# Varying a minibinder against a Flavobacteriaceae four helix bundle protein

The target was a four helix bundle protein from Flavobacteriaceae.

Target sequence: MYSSFEDLEVYKTTIKFTGQVYDLLKRSPLKEDFAMVDQVRRATISISNNISEGFERETDKELIRFLYFSKGSAGEIRNLFNLMEEVGYFKVEELVDYKKQAINISKQLANYIKYVKKRSNL

Starting binder sequence: RRLRRAIEPHTGRLSPEDRAFVLEFLDDYDEELDAVEGSPTEASTDDEFMRVLRALVGNILDHNAAR

Every structure here was modelled, and every verdict on binding is a prediction drawn from those models, not a measurement.

## Step 1: Binder positions 62 and 67

With histidine in place of Asp62 and asparagine in place of Arg67, the binder was predicted to bind about as well as the starting design. Neither version had a reliable placement on the target, so contacts could not be compared. The starting design remained the parent, the best design so far and the basis for the next step.

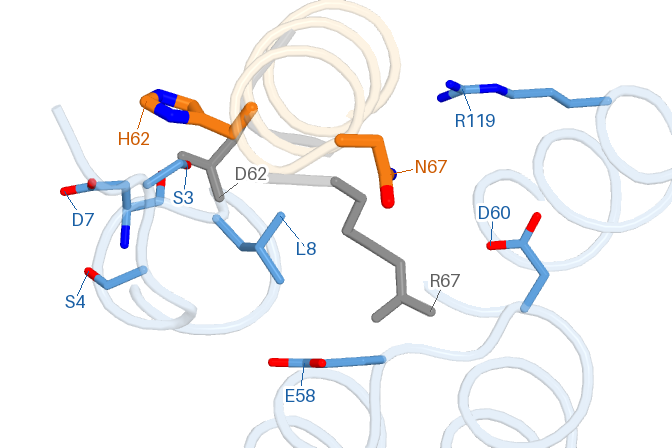
Histidine in place of Asp62 and asparagine in place of Arg67, with old side chains gray, new ones orange and target residues, including Asp7, Leu8 and Asp60, blue. Here and below, any dashes link polar atoms that lie close in one sampled model; only those that persist from model to model count as bonds in the text.

## Step 2: Binder positions 60 and 62

Serine in place of Ile60 and glutamate in place of Asp62, both in helix 3, made predicted binding worse. The pair removed a hydrophobic side chain and kept a negative charge, but the models were too uncertain to show which mattered.

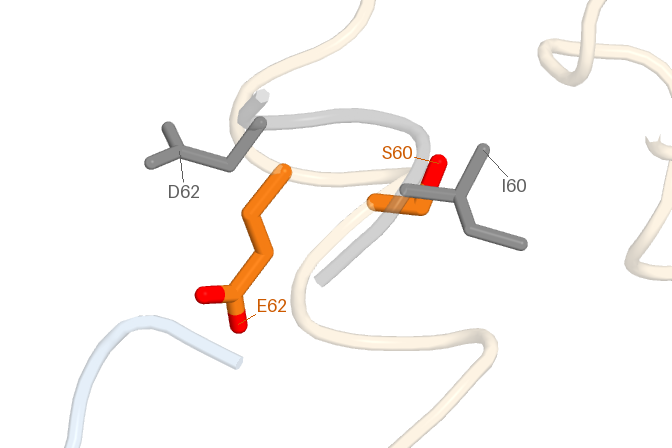
Serine in place of Ile60 and glutamate in place of Asp62, with the parent overlaid on the variant's pose and no target residue near enough to draw.

## Step 3: Binder positions 59 and 67

A variant with lysine in place of Asn59 in helix 3 and histidine in place of the terminal Arg67 was predicted to bind worse. It offered no trustworthy contacts to explain the decline, and was dropped.

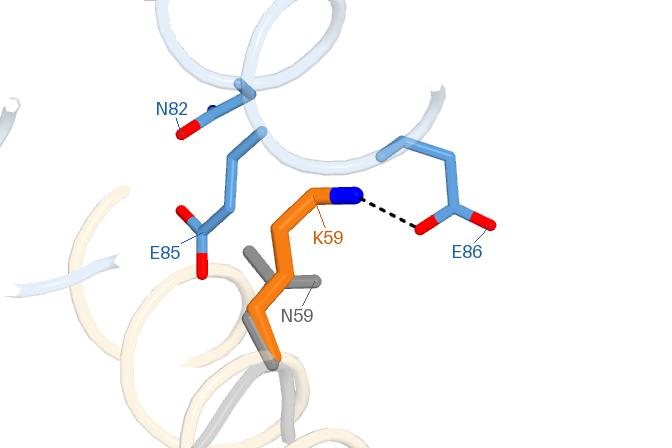
Lysine in place of Asn59 near target Asn82, Glu85 and Glu86, with the parent overlaid on the variant's pose.

## Step 4: Binder positions 59 and 67

Histidine in place of Asn59, paired with asparagine in place of Arg67, also worsened predicted binding. Asn67 had appeared in the neutral pair of step 1, which cast suspicion on His59, although no dependable structure backed that inference.

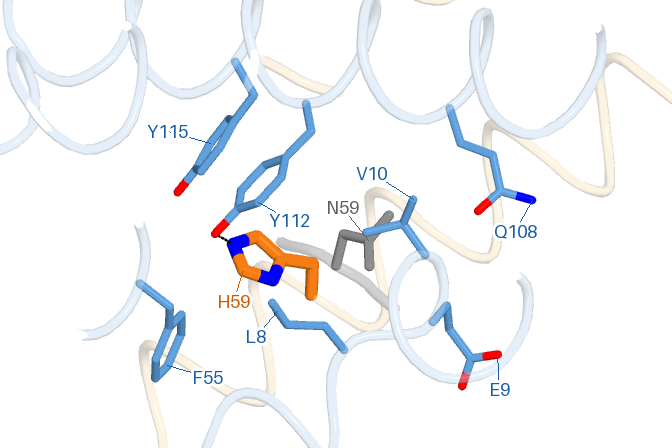
Histidine in place of Asn59, with target residues including Leu8, Glu9, Val10 and Gln108.

## Step 5: Binder position 64

With tryptophan in place of Asn64, the design was predicted to bind worse. Trading a small amide for a bulky ring in helix 3 was the only change, but the uncertain placement left the structural cause open.

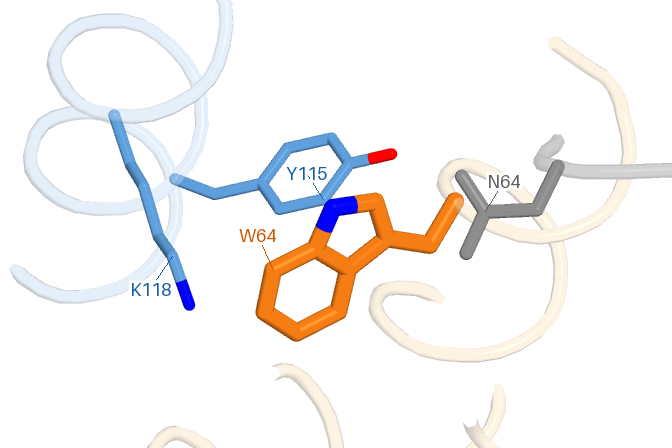
Tryptophan in place of Asn64 near target Tyr115 and Lys118, with the parent overlaid on the variant's pose.

## Step 6: Binder positions 17 and 60

Tyrosine in place of Glu17 in helix 2 and valine in place of Ile60 in helix 3 gave a variant predicted to bind worse. As in step 2, a smaller residue 60 accompanied a decline, but neither step isolated it or supplied reliable contacts.

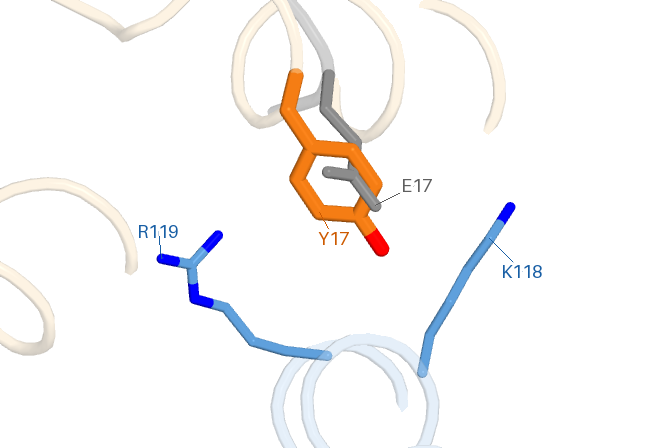
Tyrosine in place of Glu17, with target Lys118 and Arg119.

## Step 7: Binder position 48

Aspartate in place of Glu48 left predicted binding essentially unchanged. The helix 3 side chain became one carbon shorter while keeping its charge, and the binder's placement stayed unresolved. Glu48 was retained.

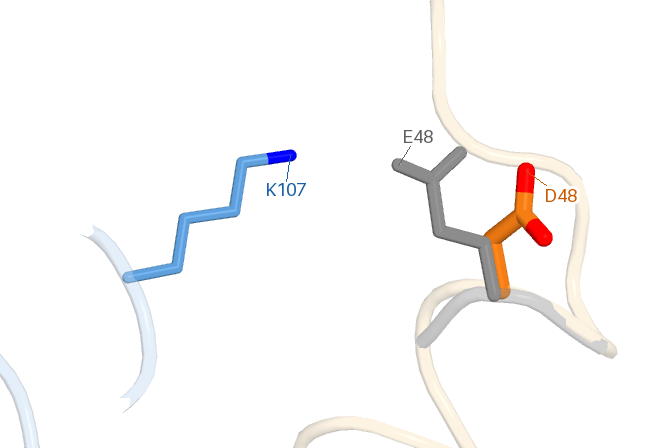
Aspartate in place of Glu48, with target Lys107.

## Step 8: Binder positions 17 and 56

Carrying isoleucine in place of Glu17 and lysine in place of Leu56, the binder was predicted to bind worse. A new charge may have interrupted a hydrophobic face of helix 3, though no firm contacts supported this, and the substitutions were not tried separately.

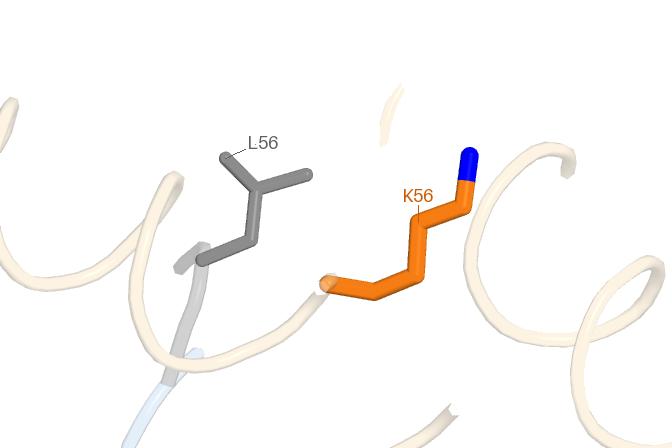
Lysine in place of Leu56, with the parent overlaid on the variant's pose and no target residue within drawing range.

## Step 9: Binder positions 25 and 67

Serine in place of Phe25 in helix 2 and alanine in place of Arg67 made little difference to predicted binding. Two large side chains were gone, yet the binding geometry was still in doubt. The starting design stayed the parent.

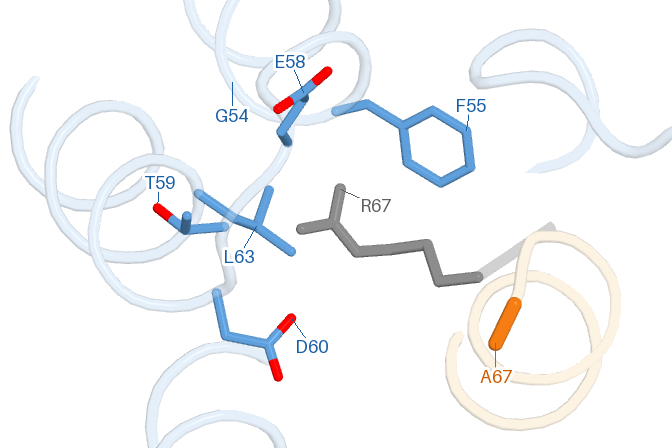
Alanine in place of Arg67, with target residues including Phe55, Asp60 and Leu63.

## Step 10: Binder position 62

With valine in place of Asp62, the design was predicted to bind far better. It now took a well-defined position, with Val62 in helix 3 resting against target Asp7 and Leu8.

Aspartate there would probably have been repelled by target Asp7 and poorly matched to the nonpolar Leu8, whereas valine offered a compact, uncharged surface. Histidine and glutamate, each tried earlier alongside another substitution, had brought no gain, suggesting that hydrophobic fit mattered as well as charge. This variant became the parent.

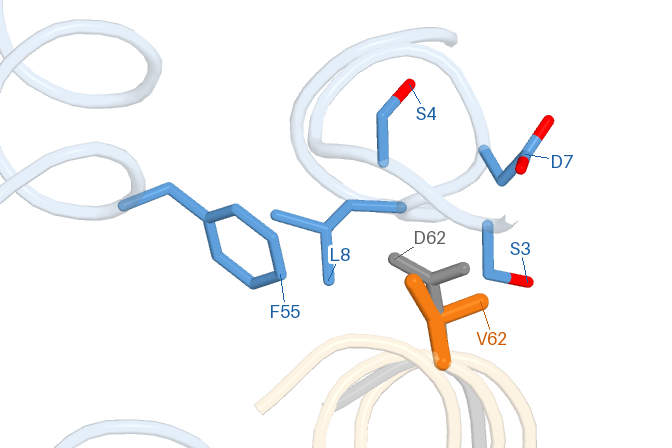
Valine in place of Asp62, with target Ser3, Ser4, Asp7, Leu8 and Phe55.

## Step 11: Binder positions 18 and 59

Isoleucine in place of Asp18 and serine in place of Asn59 made predicted binding far worse, and the variant could no longer be placed reliably.

In the parent, Asp18 in helix 2 hydrogen-bonded to target Tyr115 and formed a salt bridge with target Arg119. Binder Asn59 nestled against target Leu8, Glu9, Val10 and Tyr112, hydrogen-bonding to the backbone of Glu9 and Val10. Isoleucine had no polar group to offer, and serine was probably too short to make both backbone bonds. Either loss could have been responsible.

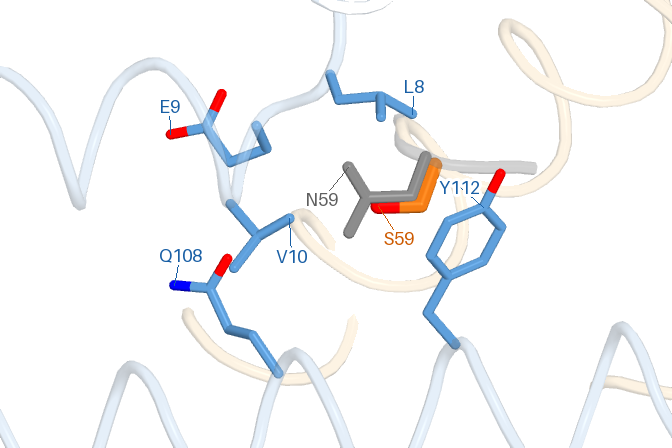
Serine in place of Asn59, with target Leu8, Glu9, Val10, Gln108 and Tyr112.

## Step 12: Binder positions 25 and 26

The variant with valine in place of Phe25 and alanine in place of Leu26, both in helix 2, was predicted to bind far better. Their own contacts did not explain this: Phe25 had leaned on target Asn111, Val25 only grazed it, and neither residue at 26 consistently reached the target.

Elsewhere, binder Asp28 and Glu48 gained salt bridges with target Lys114 and Lys100, respectively, and binder Tyr29 gained a hydrogen bond to target Asn111. Binder Asn59 lost its packing against target Tyr112. The smaller side chains may have let the helices settle more favorably, but neither could be credited alone. Both were carried forward.

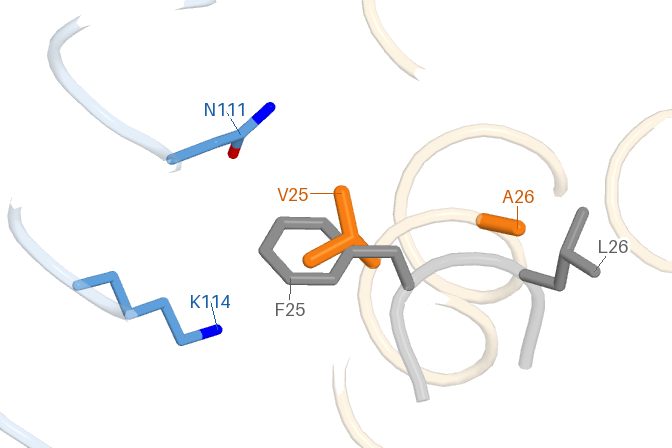
Valine in place of Phe25 and alanine in place of Leu26, with target Asn111 and Lys114.

## Step 13: Binder positions 18 and 59

With tyrosine in place of both Asp18 and Asn59, the binder was predicted to bind far worse and lost its defined placement. The parent's Asp18 had hydrogen-bonded to target Tyr115, and its Asn59 to target Gln108 and the backbone of Glu9 and Val10. Large rings probably could not reproduce those close polar contacts.

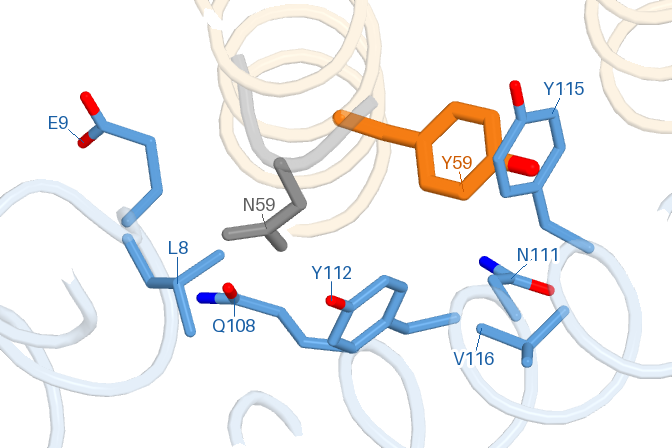
Tyrosine in place of Asn59, overlaid on the parent's pose, with target residues including Leu8, Glu9, Gln108 and Tyr112.

## Step 14: Binder positions 59 and 64

Tyrosine in place of Asn59 and leucine in place of Asn64 produced a design predicted to bind far worse, again without a dependable pose. Besides the likely crowding at 59, leucine's side chain could not supply the hydrogen bond that Asn64 had made to target Tyr115. Each substitution's share of the damage remained unknown.

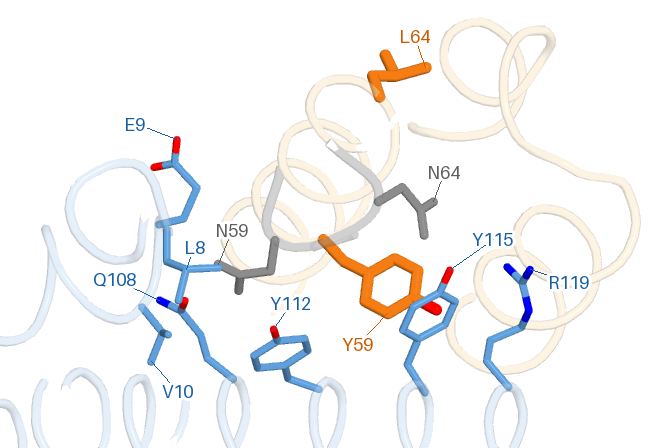
Tyrosine in place of Asn59 and leucine in place of Asn64, overlaid on the parent's pose, with target residues including Glu9, Val10, Tyr115 and Arg119.

## Step 15: Binder positions 44 and 67

With threonine in place of Ser44 and lysine in place of Arg67, the variant was predicted to bind about as well as the parent, which was kept. Ser44 had only brushed target Lys100, and Thr44 did the same with target Lys107.

Arg67 had hydrogen-bonded to the target backbone at Phe55, Arg57 and Thr59, lain against Phe55 and Leu63, and formed a salt bridge with Asp60. Lys67 merely skimmed Asp60, and binder Ala66 lost contact with target Ser3. A new salt bridge from binder Glu24 to target Lys118 and packing of binder Val62 against target Phe55 may have compensated, or the terminal contacts may have contributed little.

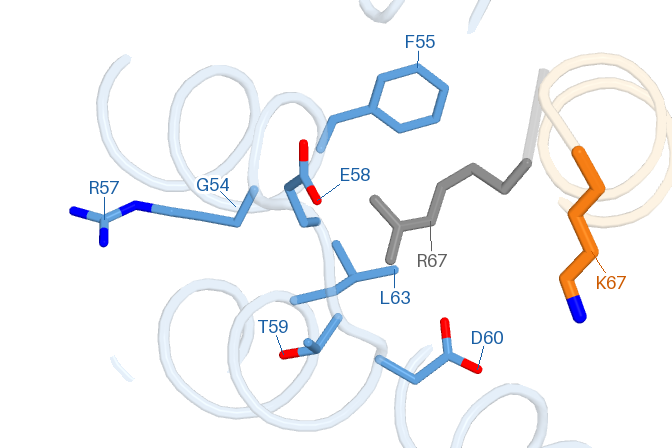
Lysine in place of Arg67, with target residues including Phe55, Arg57, Thr59 and Asp60.

## Step 16: Binder positions 55 and 59

Leucine in place of Ala55 and histidine in place of Asn59 made predicted binding far worse. Leu55 touched target Glu9 and Gln108, as alanine had. His59 kept the hydrogen bond to the target's Val10 backbone and added packing against Gln108 and Tyr112, but lost the bonds to Gln108 and the Glu9 backbone.

Binder Arg67 also lost part of its hold on target Phe55, Arg57 and Thr59, while binder Glu24 gained a salt bridge with target Lys118. Extra bulk on helix 3 seemed a poor exchange for well-placed hydrogen bonds.

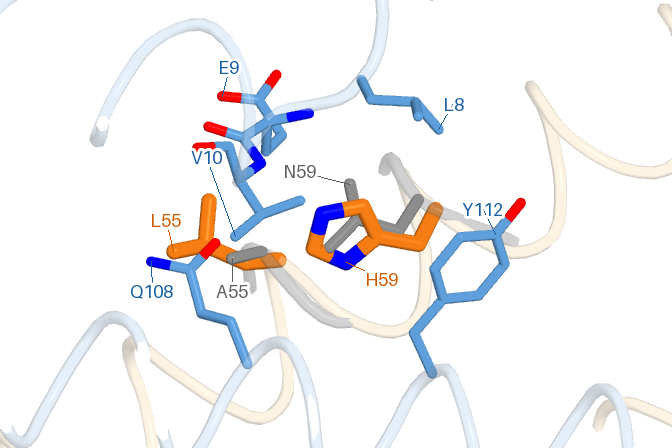
Leucine in place of Ala55 and histidine in place of Asn59, with target Leu8, Glu9, Val10, Gln108 and Tyr112.

## Step 17: Binder positions 44 and 49

With glutamate in place of Ser44 and leucine in place of Phe49, both in helix 3, the design was predicted to bind better. The longer, negatively charged Glu44 turned a glancing contact with target Lys100 into a salt bridge. Leu49 lay against target Lys107, which Phe49 had scarcely reached, plausibly using the hydrocarbon part of the lysine.

Binder Glu32 also gained a salt bridge with target Lys107, while binder His63 lost its packing against target Val116. Both substitutions were kept, with their separate contributions unresolved.

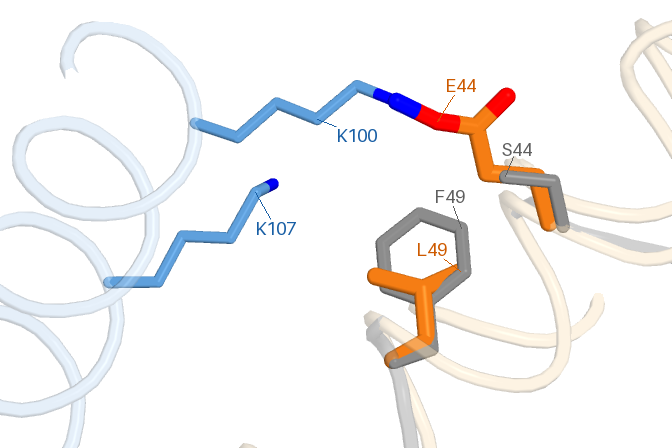
Glutamate in place of Ser44 and leucine in place of Phe49, with target Lys100 and Lys107.

## The best design and what the predictions favored

The best design came from step 17 and combined Val25, Ala26, Glu44, Leu49 and Val62. It was predicted to bind far better than the starting design.

Final binder sequence: RRLRRAIEPHTGRLSPEDRAFVLEVADDYDEELDAVEGSPTEAETDDELMRVLRALVGNILVHNAAR

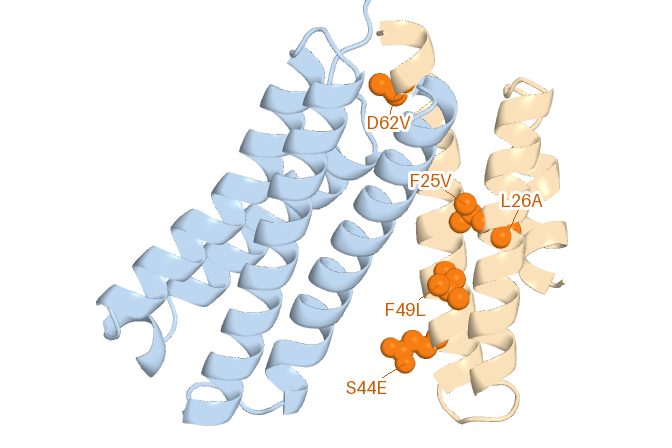
The whole final complex, with the target pale blue, the binder pale orange and side chains that differ from the start as orange spheres.

Binder helices 2 and 3 carried the modelled interface. The clearest preference was for a compact hydrophobic residue at 62, against target Asp7 and Leu8. The predictions also favored asparagine at 59, whose amide reached target Gln108 and the backbone of Glu9 and Val10. Every variant replacing it fared worse, although each carried a second substitution.

Binder Asp18, Phe21, Ile60, His63 and Asn64 surrounded target Tyr115 with hydrogen bonds and packing, while Leu49, Val52 and Leu56 supplied nonpolar contact with target Lys107 and Asn111. The favored design met the target's lysines with acids: Asp28 for Lys114, Glu32 for Lys107, and Glu44 and Glu48 for Lys100. Smaller residues at binder positions 25 and 26 were favored as a pair, whereas Arg67 appeared replaceable despite its extensive contacts.

The predictions argued against an acid at binder position 62 and tryptophan at 64. Less directly, through paired substitutions, they disfavored added bulk at 55 and 59, a positive charge at 56, a smaller residue at 60 and the loss of aspartate at 18.